# Nanobody substitutions against a putative pyridoxamine 5'-phosphate oxidase domain

The target is a protein containing a putative pyridoxamine 5'-phosphate oxidase domain. Its site combines a largely hydrophobic helical surface with neighbouring strands and loops.

Target sequence: MDETPTARLGAGKYLLITSYRRNGTGVDTPVWVVADGDALGVWTVADSWKVKRIRNRSDVRIAPCDVRGNPLGEAVEATAEICDAATTARYRRLIARKYGLVGRLTLLGSRLRRGTEGTVGIRLTPKAARSA

Starting nanobody: EVKLVESGGGLVQPGGSLRLSCAASGRSFSTYYFGWYRQTPGKQRDLVAGINPGSGAVYGDSVKGRFTISRDNTKNTVYLQMNSLKPEDTAVYYCAAARRRKRDFLSFDYWGQGTQVTVSS

The target's helical stretch runs from Leu101 through Leu105 and Gly109 to a basic end at Arg113 and Arg114. Nearby are a nonpolar patch (Tyr14, Pro30, Val31, Trp32, Val67) and a polar spot around Thr44 and Lys50.

Nothing here is measured: structures and binding effects alike are computed predictions. Residues are numbered sequentially along each chain, without an antibody scheme. Each step alters the current lead, the best nanobody so far, which changes only where stated.

## 1. p.Gly54Glu

Binder Gly54, in CDR2, has no steady target contact. What does glutamate do here?

Result: Predicted binding is stronger, and this variant becomes the current lead. Glu54 rests against target Leu112, so the gain probably comes from reaching surface that glycine cannot.

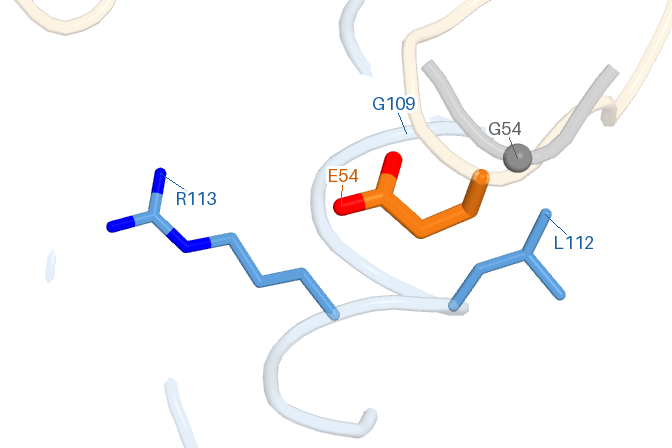
p.Gly54Glu, with the old residue gray, the new one orange, and target Gly109, Leu112 and Arg113 blue. Dashes in these pictures mark polar contacts in a single prediction; the text counts only contacts that most of the models share.

## 2. p.Leu106Tyr

Binder Leu106, in CDR3, sits against target Val102, Leu105 and Thr106. How does tyrosine compare?

Result: It is expected to hurt greatly. Tyr106 keeps those partners and hydrogen-bonds to target Thr106, but binder Phe105 loses target Val67. The larger ring may push its own loop out of place.

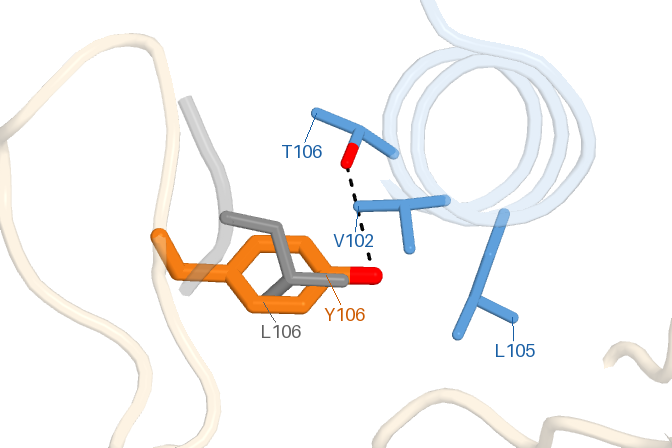
p.Leu106Tyr beside target Val102, Leu105 and Thr106.

## 3. p.Ser107Arg

Binder Ser107, in CDR3, grazes target Val67. Does a long, positive side chain matter?

Result: Predicted binding is about the same. Arg107 lies against target Val67 but approaches target Arg68, so repulsion may cancel the added contact.

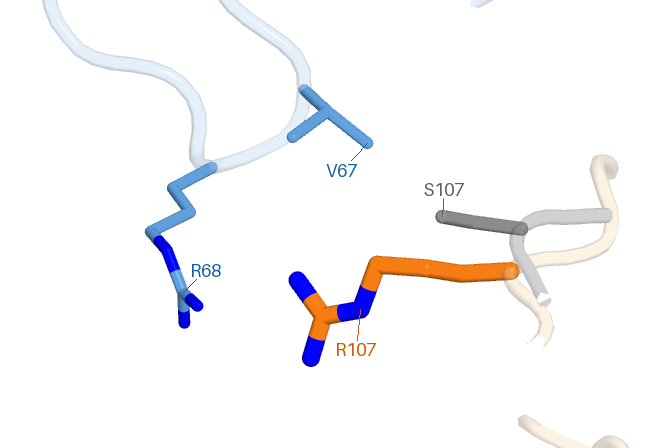
p.Ser107Arg with target Val67 and Arg68.

## 4. p.Gly50Asp

Binder Gly50, in CDR2, scarcely meets target Leu105. What follows from placing aspartate here?

Result: The variant is a far poorer predicted binder. It has no reliably modelled pose, so its contacts are unknown. Burying a charge against a hydrophobic helix is a plausible cost.

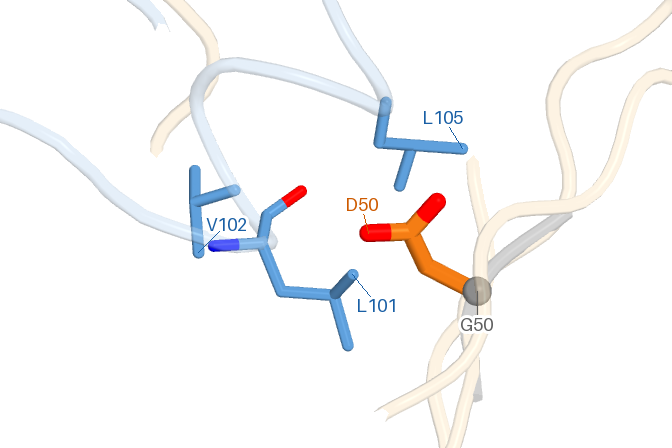
p.Gly50Asp laid onto the current lead's pose, with target Leu101, Val102 and Leu105.

## 5. p.Ile51Met

Binder Ile51, in CDR2, makes only marginal contact with target Leu105. What does the more flexible methionine change?

Result: Predicted binding hardly moves. Met51 is equally peripheral, which probably explains the tolerance.

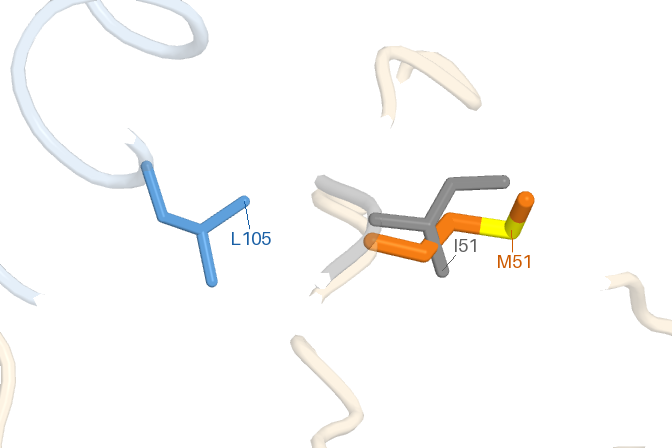
p.Ile51Met near target Leu105.

## 6. p.Ala57Tyr

Binder Ala57, in CDR2, just brushes target Leu108. How does an aromatic ring fare?

Result: It is expected neither to help nor to hurt. Tyr57 still only brushes that leucine, suggesting that the ring lies mostly outside the interface.

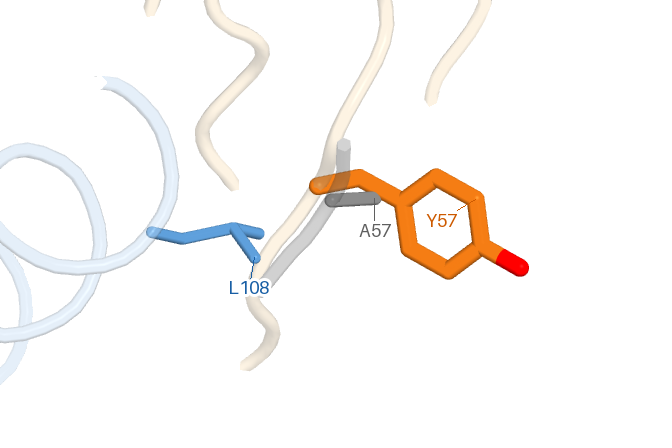
p.Ala57Tyr near target Leu108.

## 7. p.Tyr33Arg

Binder Tyr33, in CDR1, leans on target Leu105. What happens with arginine?

Result: The variant is predicted to bind far worse, and its placement on the target is uncertain. The likely problem is trading a ring suited to covering leucine for a charge that prefers water.

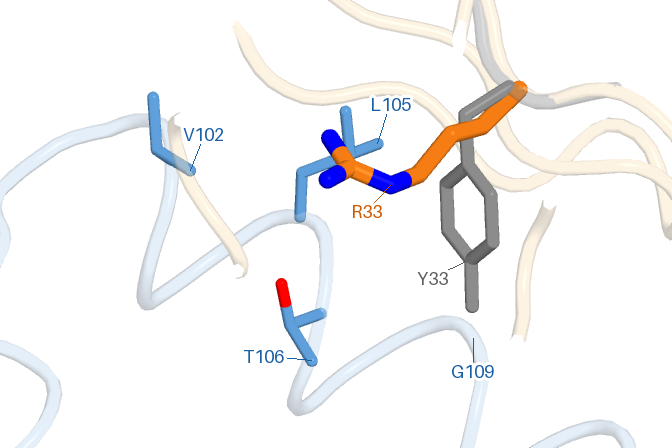
p.Tyr33Arg laid onto the current lead's pose, with target Val102, Leu105, Thr106 and Gly109.

## 8. p.Ala57Trp

Binder Ala57 remains at the fringe of target Leu108. Does tryptophan make a difference?

Result: Predicted binding is essentially unchanged. Even this large ring only skims that leucine, again suggesting a position with little access to the target.

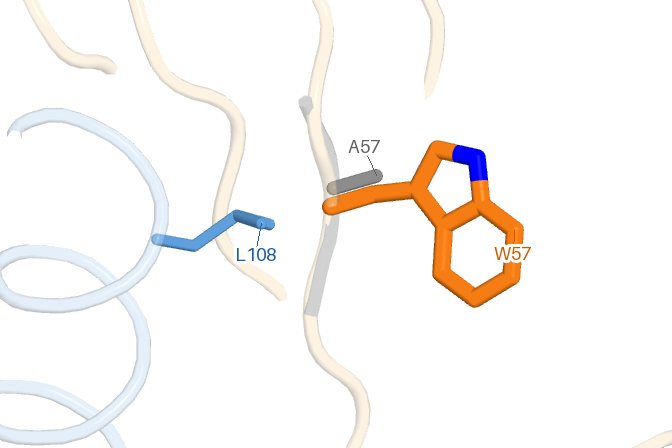
p.Ala57Trp near target Leu108.

## 9. p.Phe34Met

Binder Phe34, in CDR1, hardly reaches target Leu105. What is the effect of methionine?

Result: The variant is predicted to bind about as well. Met34 stays marginal, probably facing the nanobody's core. Elsewhere, binder Tyr33 meets target Gly109, and binder Lys64 nears the similarly charged target Arg104.

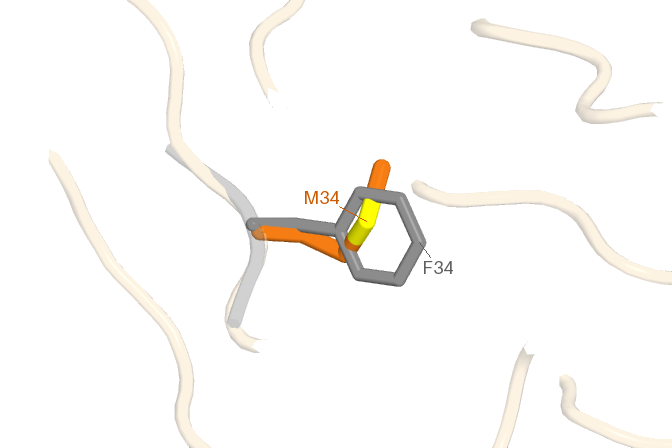
p.Phe34Met, with no target residue close enough to draw.

## 10. p.Arg103Gly

Binder Arg103, in CDR3, hydrogen-bonds to the backbone of target Val67. What does removing its side chain do?

Result: It is predicted to improve binding, and the variant becomes the current lead. Gly103 lightly touches target Thr29 to Val31, Trp43, Thr44 and Lys50. The backbone of binder Lys102 gains a hydrogen bond to target Lys50, and binder Asp104 settles against target Val45. Glycine's size or flexibility may let the loop seat more closely.

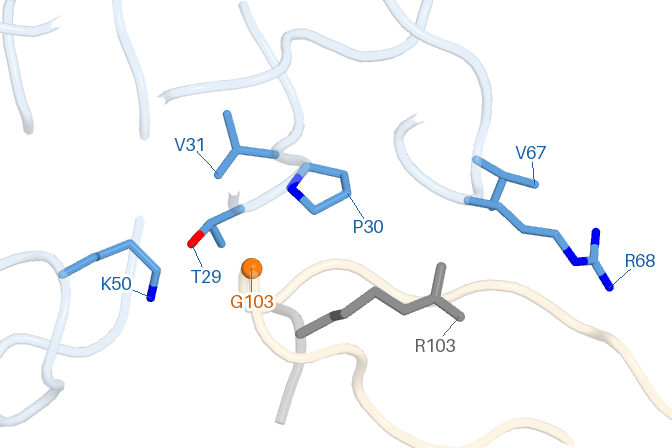
p.Arg103Gly with target Thr29, Pro30, Val31, Lys50, Val67 and Arg68.

## 11. p.Ala57Leu + p.Leu106Phe

Binder Ala57 grazes target Leu108, while binder Leu106 now contacts target Trp32, Val102, Leu105 and Thr106. What does enlarging both do?

Result: Predicted binding is much weaker. Leu57 stays peripheral, Phe106 loses target Trp32, and binder Lys102 loses its bond to target Lys50. New helix contacts from binder Asn52 and Glu54 do not compensate. Steps 2, 6 and 8 point toward the ring at 106, though neither substitution is tested alone.

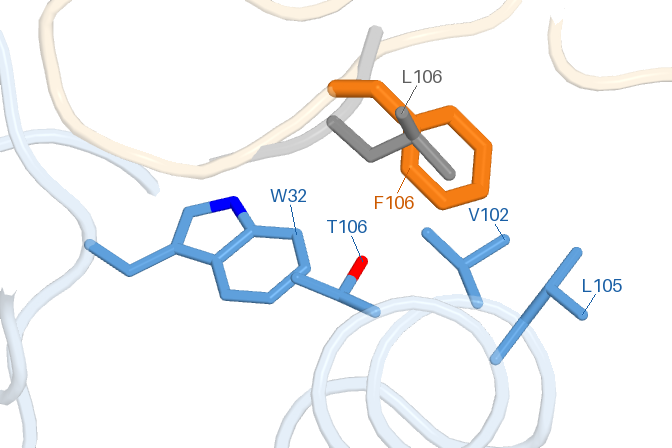
p.Leu106Phe with target Trp32, Val102, Leu105 and Thr106.

## 12. p.Asn52Tyr

Binder Asn52, in CDR2, lies over target Gly109. How does tyrosine fare?

Result: Predicted binding stays level. Tyr52 covers target Gly109 and Leu112, and binder Val58 gains target Leu108, but binder Glu54 loses Leu112. One contact may simply replace another.

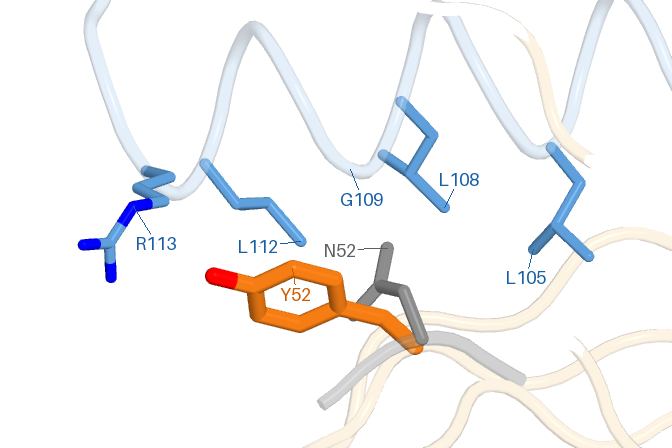
p.Asn52Tyr with target Leu105, Leu108, Gly109, Leu112 and Arg113.

## 13. p.Pro53Ala + p.Gly103Lys

Binder Pro53, in CDR2, has no steady target contact, and binder Gly103 skims the target's strands and Lys50. What does replacing both do?

Result: The pair is predicted to impair binding. Neither new residue holds a target contact, and the gains of binder Lys102 and Asp104 from step 10 vanish, although binder Asn52 picks up target Leu105. A long side chain at 103 probably unseats the loop, but losing proline may also contribute.

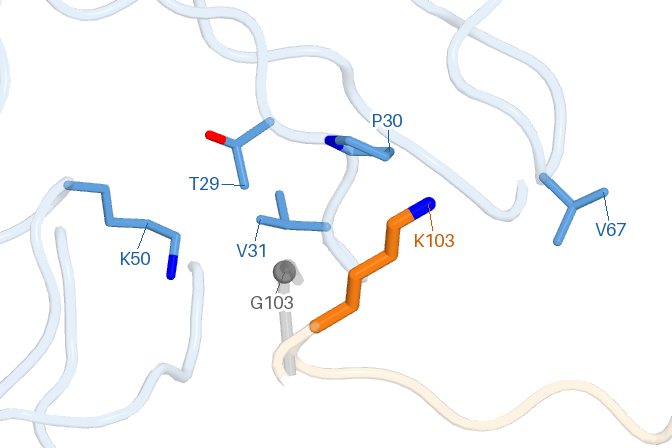
p.Gly103Lys with target Thr29, Pro30, Val31, Lys50 and Val67.

## 14. p.Arg101Met

Binder Arg101, in CDR3, hydrogen-bonds to the backbone of target Val67 and sits near target Arg68. How does uncharged methionine compare?

Result: No real change in binding is expected. Met101 has no steady target contact, so the lost bond and the relieved repulsion may balance.

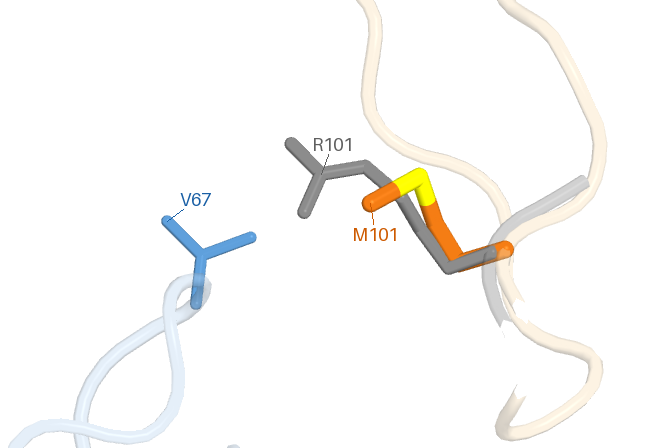
p.Arg101Met near target Val67.

## 15. p.Asn52Thr + p.Glu54Asp

Binder Asn52 touches target Gly109, and binder Glu54 rests on target Leu112 and Arg113. What comes of threonine and a shorter acid?

Result: This is a better predicted binder and becomes the current lead. Thr52 contacts target Leu108 and Gly109, while Asp54 keeps Leu112 and forms a salt bridge with Arg113. Binder Arg100 no longer sits near that arginine, and binder Leu106 loses target Val102. Packing and charge pairing may both contribute, but neither substitution is isolated.

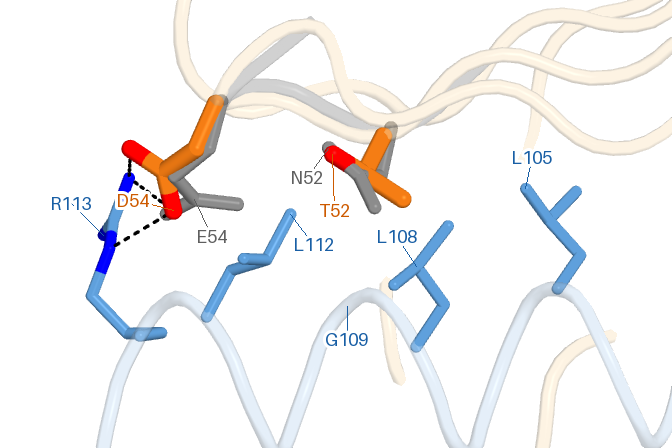
p.Asn52Thr + p.Glu54Asp with target Leu105, Leu108, Gly109, Leu112 and Arg113.

## 16. p.Asp54Leu

Binder Asp54 touches target Leu112 and pairs with target Arg113. What does leucine, similar in shape but nonpolar, do?

Result: The variant is predicted to bind about equally well. Leu54 keeps target Leu112 without the salt bridge. Either the bridge adds little or hydrophobic contact makes up for it.

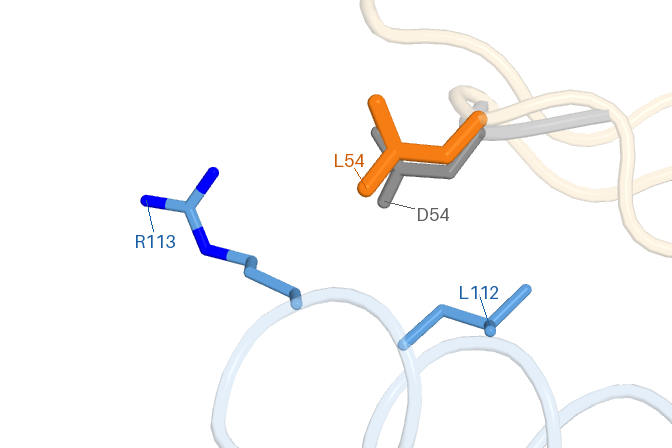
p.Asp54Leu beside target Leu112 and Arg113.

## 17. p.Gly50Leu

Binder Gly50 has only a glancing contact with target Leu105. How does a hydrophobic side chain fare here?

Result: It is expected to hurt. Leu50 reaches target Leu101, Val102 and Leu105, and binder Thr52 gains Leu105. However, binder Leu47, Val58 and Phe108 lose target Val102, Arg104 and Leu105, respectively. Together with step 4, this suggests there is little room for a side chain.

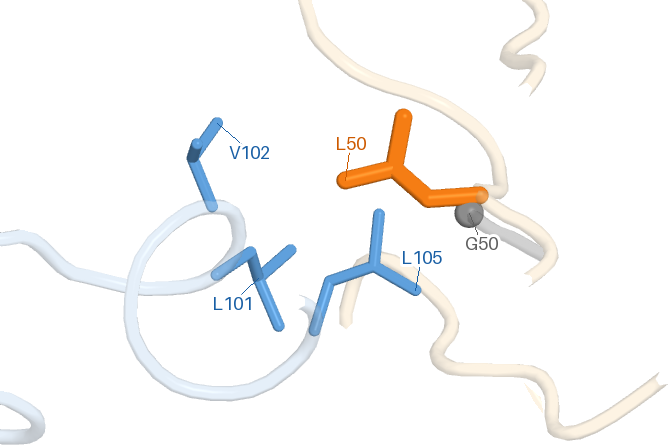
p.Gly50Leu with target Leu101, Val102 and Leu105.

## 18. p.Tyr59Trp + p.Phe105Trp

Binder Tyr59, in CDR2, grazes target Leu101 and Arg104. Binder Phe105, in CDR3, nestles among target Tyr14, Pro30, Val31, Trp32 and Val67. What does tryptophan at both positions do?

Result: Predicted binding is weaker. Trp59 stays marginal, while Trp105 keeps the same partners and adds a hydrogen bond to the backbone of target Pro30. The contacts do not explain the decline, and neither substitution can be singled out.

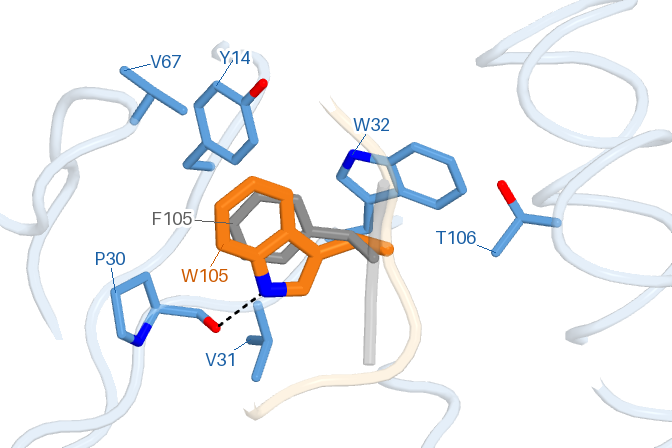
p.Phe105Trp with target Tyr14, Pro30, Val31, Trp32, Val67 and Thr106.

## What the target favors

The best design comes from step 15 and carries p.Asn52Thr + p.Gly54Asp + p.Arg103Gly relative to the start. It is predicted to bind far better than the start, with a confidently modelled interface.

Final sequence: EVKLVESGGGLVQPGGSLRLSCAASGRSFSTYYFGWYRQTPGKQRDLVAGITPDSGAVYGDSVKGRFTISRDNTKNTVYLQMNSLKPEDTAVYYCAAARRRKGDFLSFDYWGQGTQVTVSS

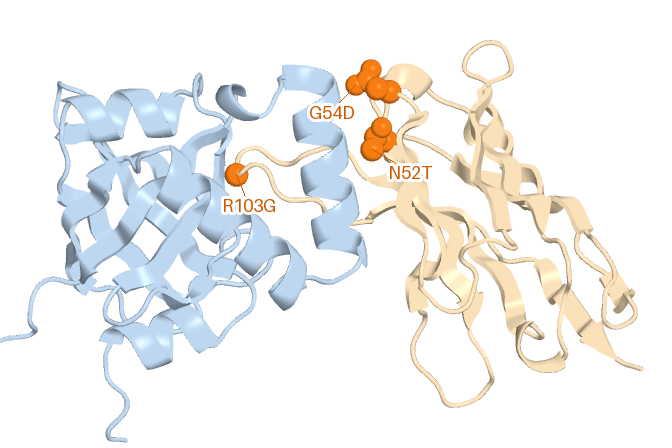
The final complex, with the target pale blue, the binder pale orange, and side chains that differ from the start as orange spheres.

The predictions favor nonpolar cover for the target helix around Leu105, supplied by binder Tyr33, framework Leu47, Val58, Leu106 and Phe108. Further along, they favor binder Thr52 together with a residue at 54 that reaches target Leu112, where aspartate and leucine serve similarly.

Beside the helix, binder Phe105 fills the nonpolar patch, while binder Asp104 hydrogen-bonds to target Thr44 and the Val45 backbone and pairs with target Lys50. Glycine at binder position 103 appears to help this loop settle.

On the binder, the predictions argue against arginine at 33, added bulk or charge at 50, aromatic rings at 106, long basic side chains at 103, and tryptophans at 59 and 105 together. The single substitutions tried at 34, 51, 57, 101 and 107 make little predicted difference. An added contact seems useful only if the neighbouring ones largely survive it.